# Designing a minibinder for Hap3

The target is the eukaryotic transcriptional activator Hap3, or possibly one domain of it. Its binding site is mostly helical, mixing hydrophobic and acidic side chains, with loops alongside.

Target sequence: MSADGLDYTNLLPIANVARIMKSALPENAKISKEAKDCVQDCVSEFISFVTGEASEQCTQEKRKTITGEDVLLALNTLGFENYAEVLKISLTKYREQQARSASMKETKQSRSEEPQ

The binder has 74 residues and meets the site with two helices.

Starting sequence: SLGATLLALINFVLLVYEQRMAYVRRKGLPEEEQDRQERAIHARMRGLLEKLARANPDQRADARAAIREIDAAL

This is the structural model for those sequences.
């Protein structure tokens, strides 16, 4: 599959997996190590699959950086349309935040320009 | 519940298996390379289902049924 510097054996951090699992369970639920390991493996496999498709798209378009739109397209192409809908909302908010920050910096620098 | 979460993972692994197989099959790879990748996907996803079977005795039958399903599909 994808074999560049993103070796699939580099699993998602188990602490992040456990935190997400706890948010989906009743507050007093306890999660065994075996359950955490299983979820970690399954999710890491899924992420590798999705990023592999996104990377293929980038390679075909001769780009090296995977964007959020690449991930959305990959999710739709691979049959995870419901996931793509949820992530689309998050991407829109992220892009608005990025554009606001960049615009504020650019406006500040542009208005201070002096001719040489 | 945790049991419901692990049952959902079995179905999720089956979905990922199905989509990974479809992906490899539509790439137009040489037959030998496609077979190699299909067998690698099968082995990896089968391993996940076996781990799920061990982790949740109450859902072991479901996990083993999923294993039989992907073994038959290969």
């Amino acid at each position: 599959m994808s074999a560049d510097g993103l070796d699939y054996t580099n699993l998602l951090p188990i602490a992040n997996v456990a935190r997400i699992m706890k948010s989906a369970l009743p507050e007093n639920a306890k999660i065994s190590k075996e359950a955490k390991d299983c979820v970690q493996d399954c999710v890491s496999e899924f992420i590798s699959f999705v990023t592999g498709e996104a990377s293929e798209q980038c390679t075909q378009e001769k780009r090296k950086t995977i964007t959020g739109e690449d991930v959305l397209l990959a999710l739709n192409t691979l049959g995870f349309e419901n996931y793509a809908e949820v992530l689309k909302i998050s991407l829109t908010k992220y892009r608005e935040q990025q554009a606001r920050s960049a615009s504020m910096k650019e406006t500040k620098q542009s208005r201070s320009e002096e001719p040489q | 519940s945790l049991g419901a979460t692990l049952l959902a993972l079995i179905n999720f692994v089956l979905l990922v298996y199905e989509q990974r197989m479809a992906y490899v099959r539509r790439k137009g790879l040489p037959e030998e390379e496609q077979d190699r990748q299909e067998r690698a996907i099968h082995a990896r996803m089968r391993g996940l289902l076996e781990k799920l079977a061990r982790a949740n005795p109450d859902q072991r039958a479901d996990a083993r049924a999923a294993i039989r399903e992907i073994d038959a599909a290969l």

All structures and effects on binding described here are computed predictions, not laboratory measurements. Each mutant is made from, and compared with, the working design, meaning the best binder so far.

## Along the first helix

Problem: What happens when Gln19 changes to Lys and Tyr23 to His, late in the binder's first helix?

Solution: The pair is expected to enhance affinity. Gln19 lies against target Phe49, Leu78 and Phe80, whereas Lys19 settles on the target loop at Gly79 and Phe80. His23 keeps the tyrosine's contact with target Phe49, adds Leu78 and hydrogen-bonds to Glu53. The two may share this surface better, though neither can be credited alone. Both enter the working design.

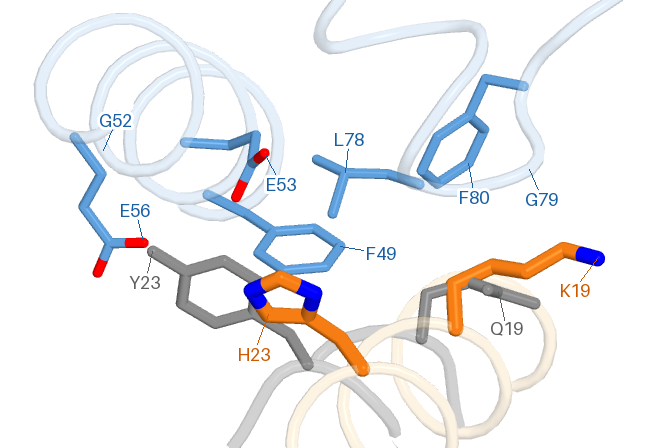
Gln19 to Lys and Tyr23 to His, with old side chains gray, new ones orange, and target residues including Phe49, Glu53, Leu78 and Phe80 blue. In every panel, a dashed line is a polar contact in that particular model; a bond that most other predictions lack is treated as absent in the text.

Problem: Does changing Leu2 to Ser, at the start of this helix, matter?

Solution: Predicted affinity stays about the same. Leu2 only grazes target Leu25 and Ala35, so little seems lost when serine makes no lasting contact. Leu2 stays.

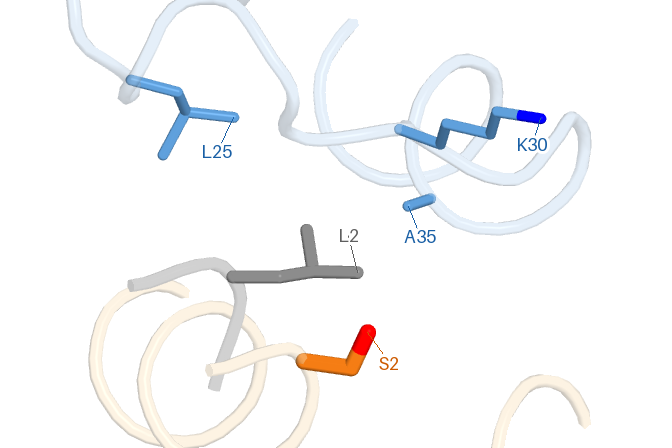
Leu2 to Ser, with target Leu25, Lys30 and Ala35.

Problem: One turn along, what does Thr5 to Leu do?

Solution: This change is expected to enhance affinity. Threonine scarcely reaches target Leu25, while leucine rests against target Met21. A longer, nonpolar side chain probably covers this hydrophobic patch better. Leu5 is carried forward.

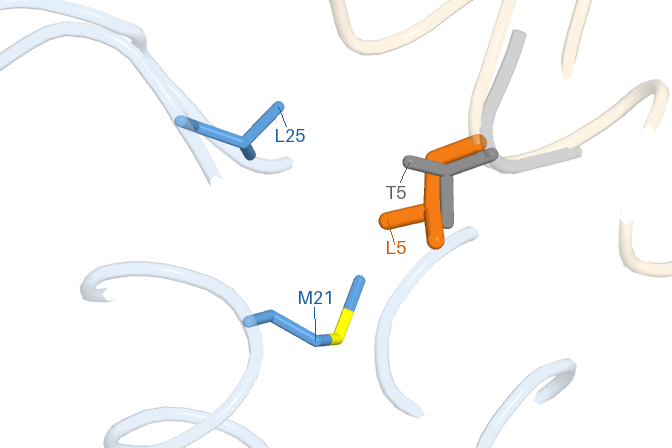
Thr5 to Leu, with target Met21 and Leu25.

Problem: How does Leu15 to Asp fare together with His23 back to Tyr?

Solution: Reduced affinity is expected, and neither change is kept. Leu15 covers target Phe80, which aspartate hardly reaches. Tyr23 retains target Phe49 and Leu78 and hydrogen-bonds to Glu53, while binder Val16 loses target Phe46. Placing a charge beside an aromatic ring is a plausible cost, but the tyrosine may contribute too.

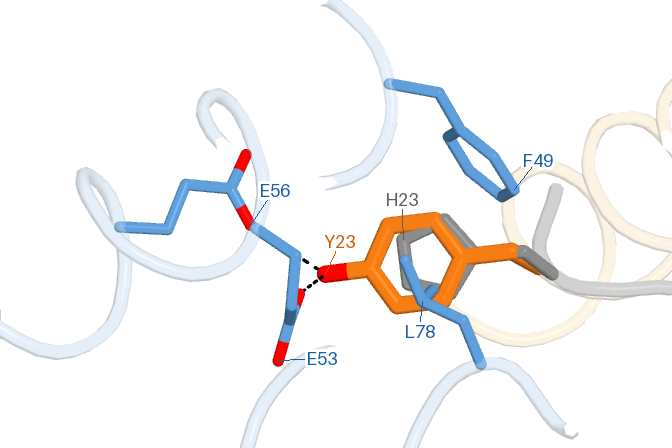
His23 to Tyr, with target Phe49, Glu53 and Leu78.

## Around target Glu45 and the aromatic patch

Problem: In the binder's second helix, what follows from Met45 to Glu?

Solution: Affinity is expected to change little. Methionine only brushes target Glu45, and glutamate brings a like charge near it. The apparent tolerance suggests a peripheral position where water can screen repulsion. Met45 remains.

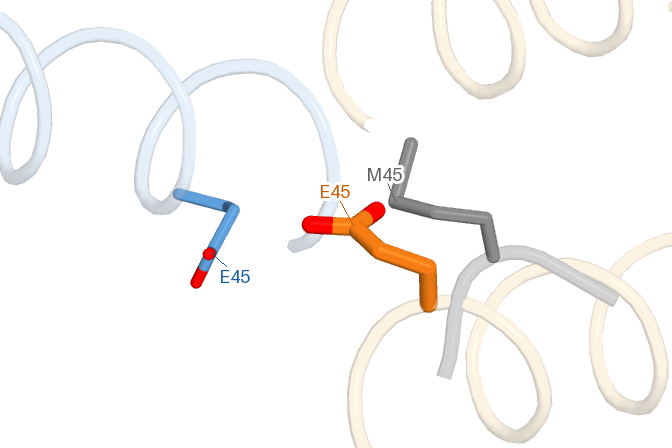
Binder Met45 to Glu, with target Glu45.

Problem: Suppose Ser1, at the binder's tip, and Lys19 both change to Ile. What results?

Solution: The mutant is expected to reduce affinity sharply and is set aside. In the working design, Ser1 skims target Leu25, and Lys19 lies on target Gly79 and Phe80, hydrogen-bonding to the Gly79 backbone. An isoleucine side chain cannot make that bond. However, the mutant cannot be placed reliably on the target, so contacts cannot assign the blame.

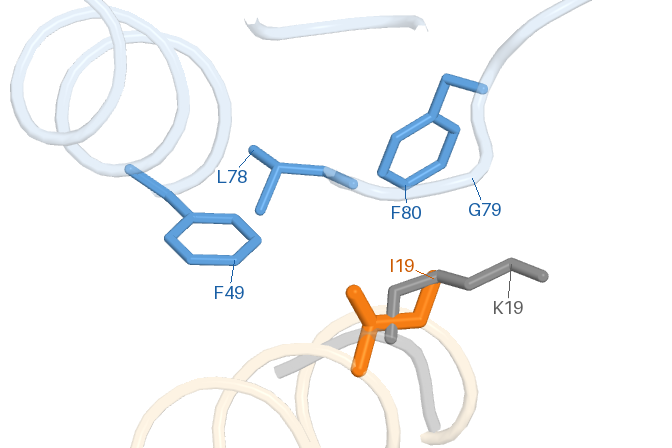
Lys19 to Ile, with target Phe49, Leu78, Gly79 and Phe80.

Problem: What about Lys19 to Ser with Arg20 to Lys?

Solution: No clear shift in affinity is predicted. Ser19 hydrogen-bonds to the target backbone at Leu78 instead of Gly79 and touches Phe49 and Phe80. Lys20 preserves arginine's salt bridge to target Glu45 and its contact with Phe49. Each replacement seems to do a similar job, and the working design stands.

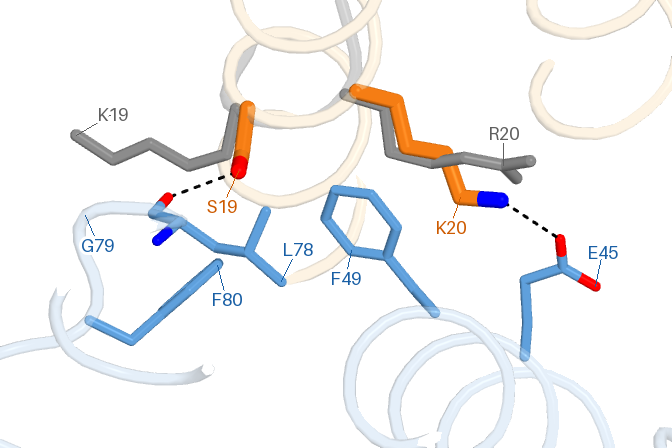
Lys19 to Ser and Arg20 to Lys, with target Glu45, Phe49, Leu78 and Phe80.

Problem: What comes of one change in each helix, Val16 to Ile and Leu52 to Thr?

Solution: Expected affinity is much as before. Ile16 keeps target Phe46 but loses Phe80, and Thr52 meets target Cys38 as leucine does. Enough packing apparently survives. Neither change is adopted.

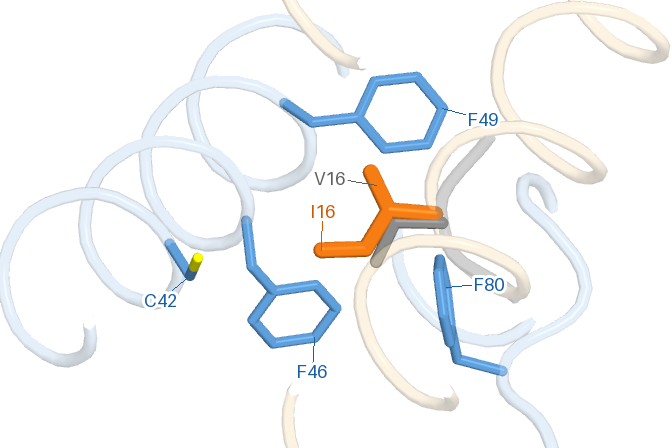
Val16 to Ile, with target Cys42, Phe46, Phe49 and Phe80.

Problem: Midway along the first helix, how does Phe12 to Trp perform?

Solution: It is expected to leave affinity roughly unchanged. Phenylalanine sits against target Phe46 and Tyr83. Tryptophan keeps the first, hydrogen-bonds to the second and adds target Cys42, but binder Leu15 loses target Phe80. Gains and losses may cancel, and Phe12 stays.

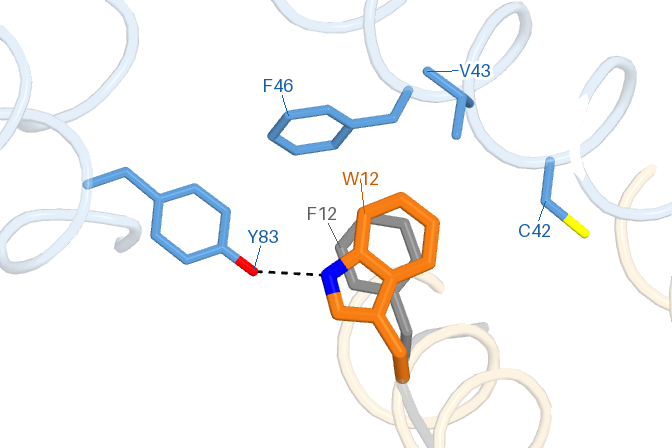
Phe12 to Trp, with target Cys42, Phe46 and Tyr83.

Problem: What is the effect of Lys19 to Trp with His23 to Val?

Solution: A large reduction in affinity is expected, so both are dropped. The mutant replaces the lysine bonded to target Gly79 and the histidine lying across target Phe49 and Leu78. No dependable bound arrangement emerges, leaving the new contacts unknown.

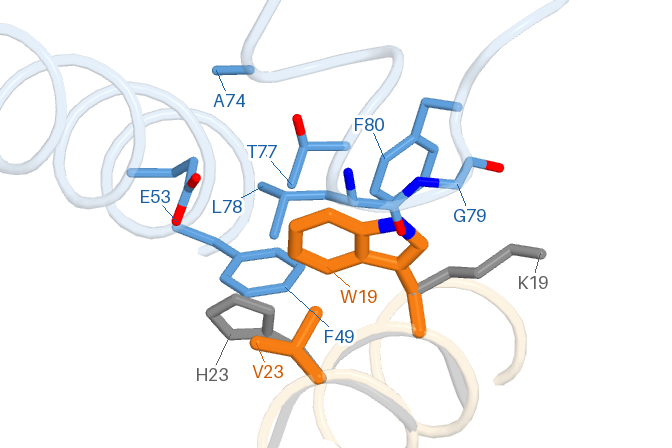
Lys19 to Trp and His23 to Val, overlaid on the working design's pose, with target Phe49, Leu78, Gly79 and Phe80.

Problem: What does His23 to Ile do by itself?

Solution: This single change is expected to reduce affinity greatly. Isoleucine keeps target Phe49 but loses Leu78. Along the helix, binder Val13, Val16 and Arg26 lose target Cys42, Phe46 and Thr77 respectively, while binder Val16 and Lys19 pick up target Phe49. Replacing a flat ring with a branched chain may alter how the whole helix sits. His23 is retained.

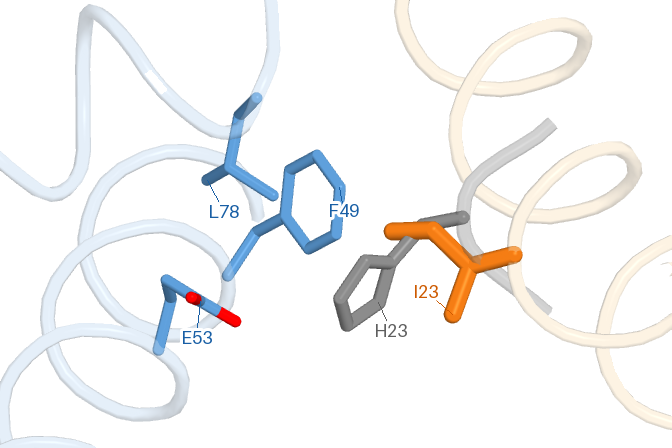
His23 to Ile, with target Phe49, Glu53 and Leu78.

## Around target Cys38 and Cys42

Problem: In the second helix, what do Lys51 to Arg and Leu52 to Ile bring?

Solution: Enhanced affinity is expected. Arg51 keeps lysine's contact with target Cys38 and salt bridge to Asp41, and adds a bridge to Asp37. Ile52, like leucine, rests on target Cys38. Arginine's broad charged group plausibly suits the two acids, although its effect is not isolated. Both changes join the working design.

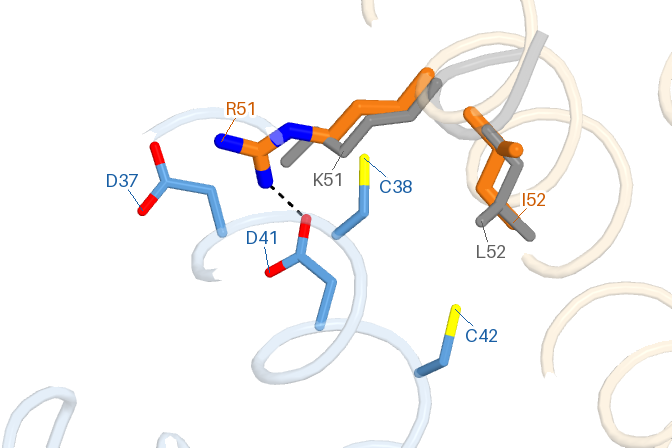
Lys51 to Arg and Leu52 to Ile, with target Asp37, Cys38 and Asp41.

Problem: How does the design respond to Leu9 to Ala with Ile52 to Glu?

Solution: Together they are expected to reduce affinity. Leu9 spans target Cys38, Val39 and Cys42, but alanine reaches only Cys42. Glu52 still touches target Cys38 while bringing negative charge near Asp41. Lost packing, repulsion or both could be responsible. Neither change is kept.

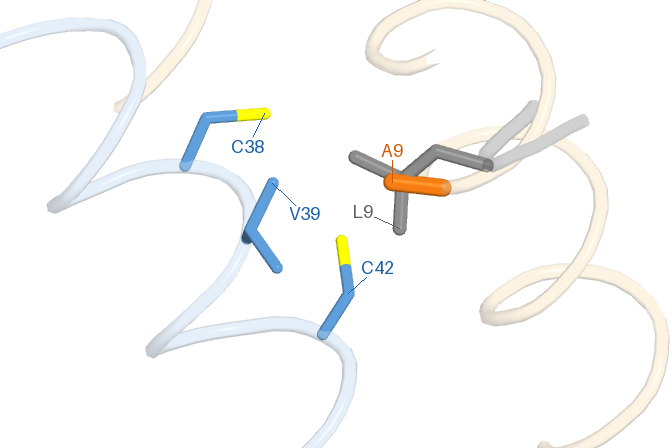
Leu9 to Ala, with target Cys38, Val39 and Cys42.

Problem: What if the only change is Leu9 to Trp?

Solution: Affinity is predicted to fall steeply. Tryptophan retains target Val39 and Cys42 but trades Cys38 for Val43, and binder Val16 loses target Phe80. The ring is probably too bulky for a space that leucine fits, and Leu9 remains.

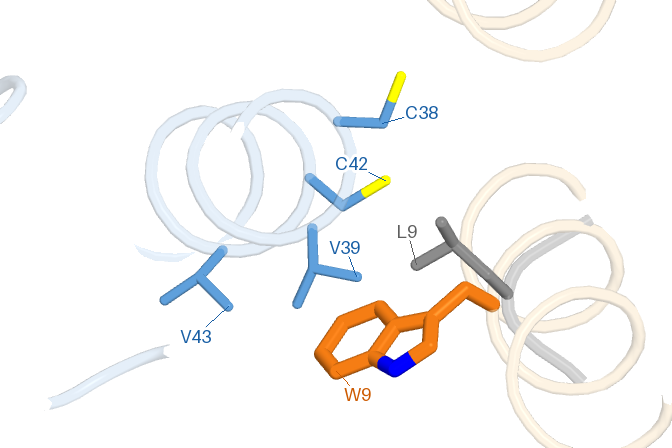
Leu9 to Trp, with target Cys38, Val39, Cys42 and Val43.

Problem: What follows from Phe12 to Met with Arg26 to Lys, both in the first helix?

Solution: The pair is expected to reduce affinity substantially and is discarded. Met12 keeps target Phe46 and gains Cys42 but gives up Tyr83. Lys26 lacks arginine's hydrogen bond to the target Thr77 backbone, and binder His23 leaves target Phe49 and Leu78. Either change might unsettle the helix's placement.

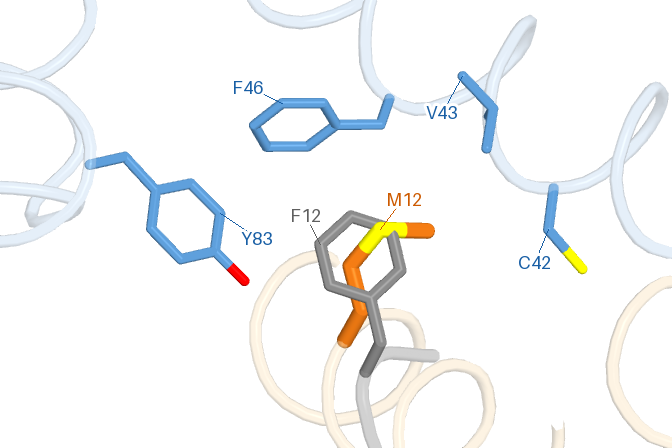
Phe12 to Met, with target Cys42, Phe46 and Tyr83.

## Beside the target's loops

Problem: Back at the binder's tip, what does Ser1 to Thr do?

Solution: It is expected to reduce affinity strongly. Both residues merely graze target Leu25, with threonine also brushing Pro26, and the distant binder Val16 loses target Phe80. These contacts do not explain so large an effect. Ser1 stays.

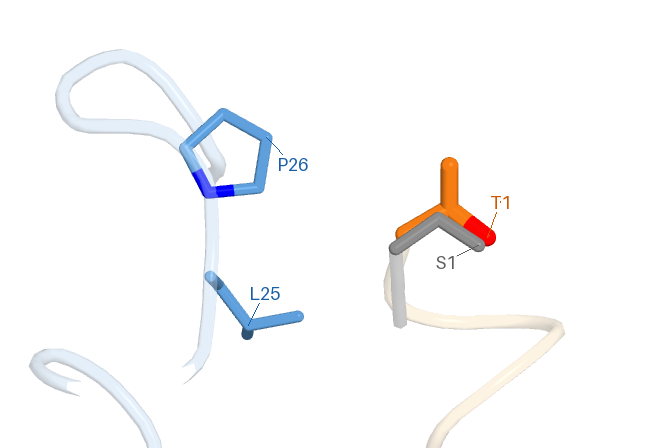
Ser1 to Thr, with target Leu25 and Pro26.

Problem: How does Arg20 to Leu, in the first helix, compare?

Solution: Predicted affinity holds about level. The salt bridge to target Glu45 disappears, but leucine keeps target Phe49 and adds Leu78. Binder Ile41 and Arg44 also reach target Phe49, so new packing may offset the lost charge pair. Arg20 is retained.

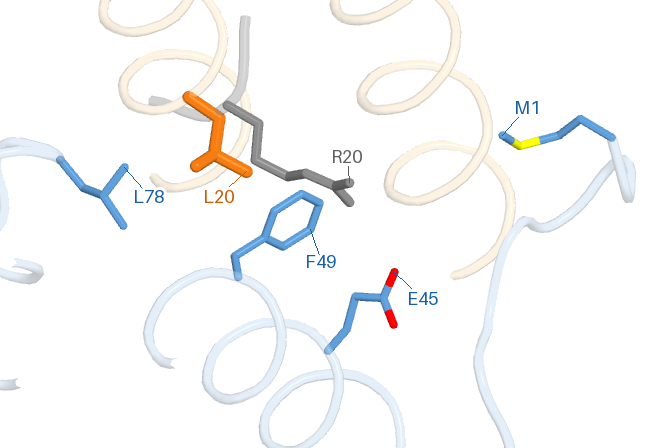
Arg20 to Leu, with target Glu45, Phe49 and Leu78.

Problem: What results from Leu15 to Trp with His23 to Val?

Solution: Greatly reduced affinity is expected, and neither change is adopted. Trp15 keeps target Phe80 and adds Tyr83, but Val23 hardly reaches target Phe49 and Leu78, which histidine covers. Valine is the likelier cause, given the isoleucine result at that position, though tryptophan is not tested alone.

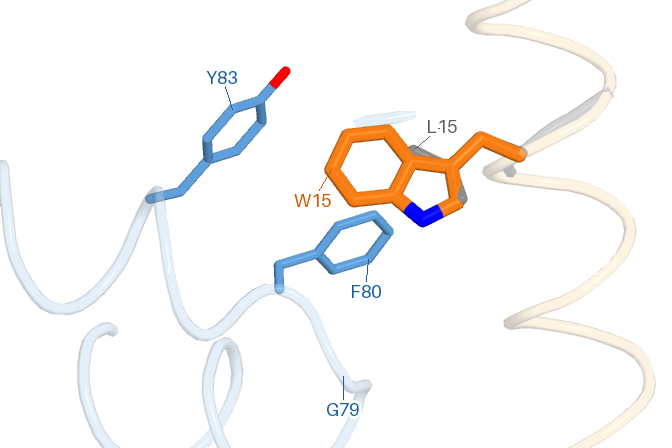
Leu15 to Trp, with target Gly79, Phe80 and Tyr83.

## The whole interface

The best design carries Thr5 to Leu, Gln19 to Lys, Tyr23 to His, Lys51 to Arg and Leu52 to Ile. Together these are expected to enhance affinity greatly over the start, and the interface is predicted with confidence.

Final sequence: SLGALLLALINFVLLVYEKRMAHVRRKGLPEEEQDRQERAIHARMRGLLERIARANPDQRADARAAIREIDAAL

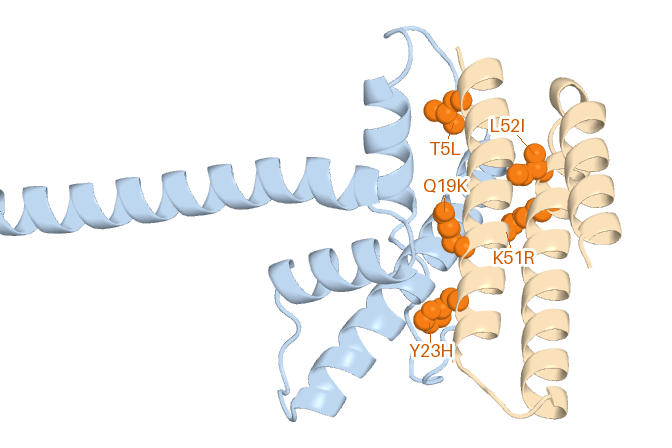
The final complex, with the target pale blue, the binder pale orange and side chains that differ from the start as orange spheres.

The predictions favor a hydrophobic stripe along the binder's first helix. Leu5 covers target Met21 and Leu25, and Leu9 fits against target Cys38, Val39 and Cys42. An aromatic residue at binder position 12 meets target Phe46 and Tyr83, while binder Val13, Leu15 and Val16 complete the stripe.

Farther along, they favor polar side chains able to reach the target backbone, such as Lys19 and Arg26, with His23 lying over target Phe49 and Leu78. On the second helix, Leu48 and Ile52 supply packing, while Arg44 pairs with target Glu45 and Arg51 with target Asp37 and Asp41.

Binder positions 2, 20 and 45 tolerate the replacements tried. The predictions disfavor tryptophan at 9, isoleucine or valine at 23 and, for unclear reasons, replacing Ser1. Paired changes also suggest caution with alanine at 9, acids at 15 or 52, large hydrophobic residues at 19, and giving up Phe12 and Arg26 together.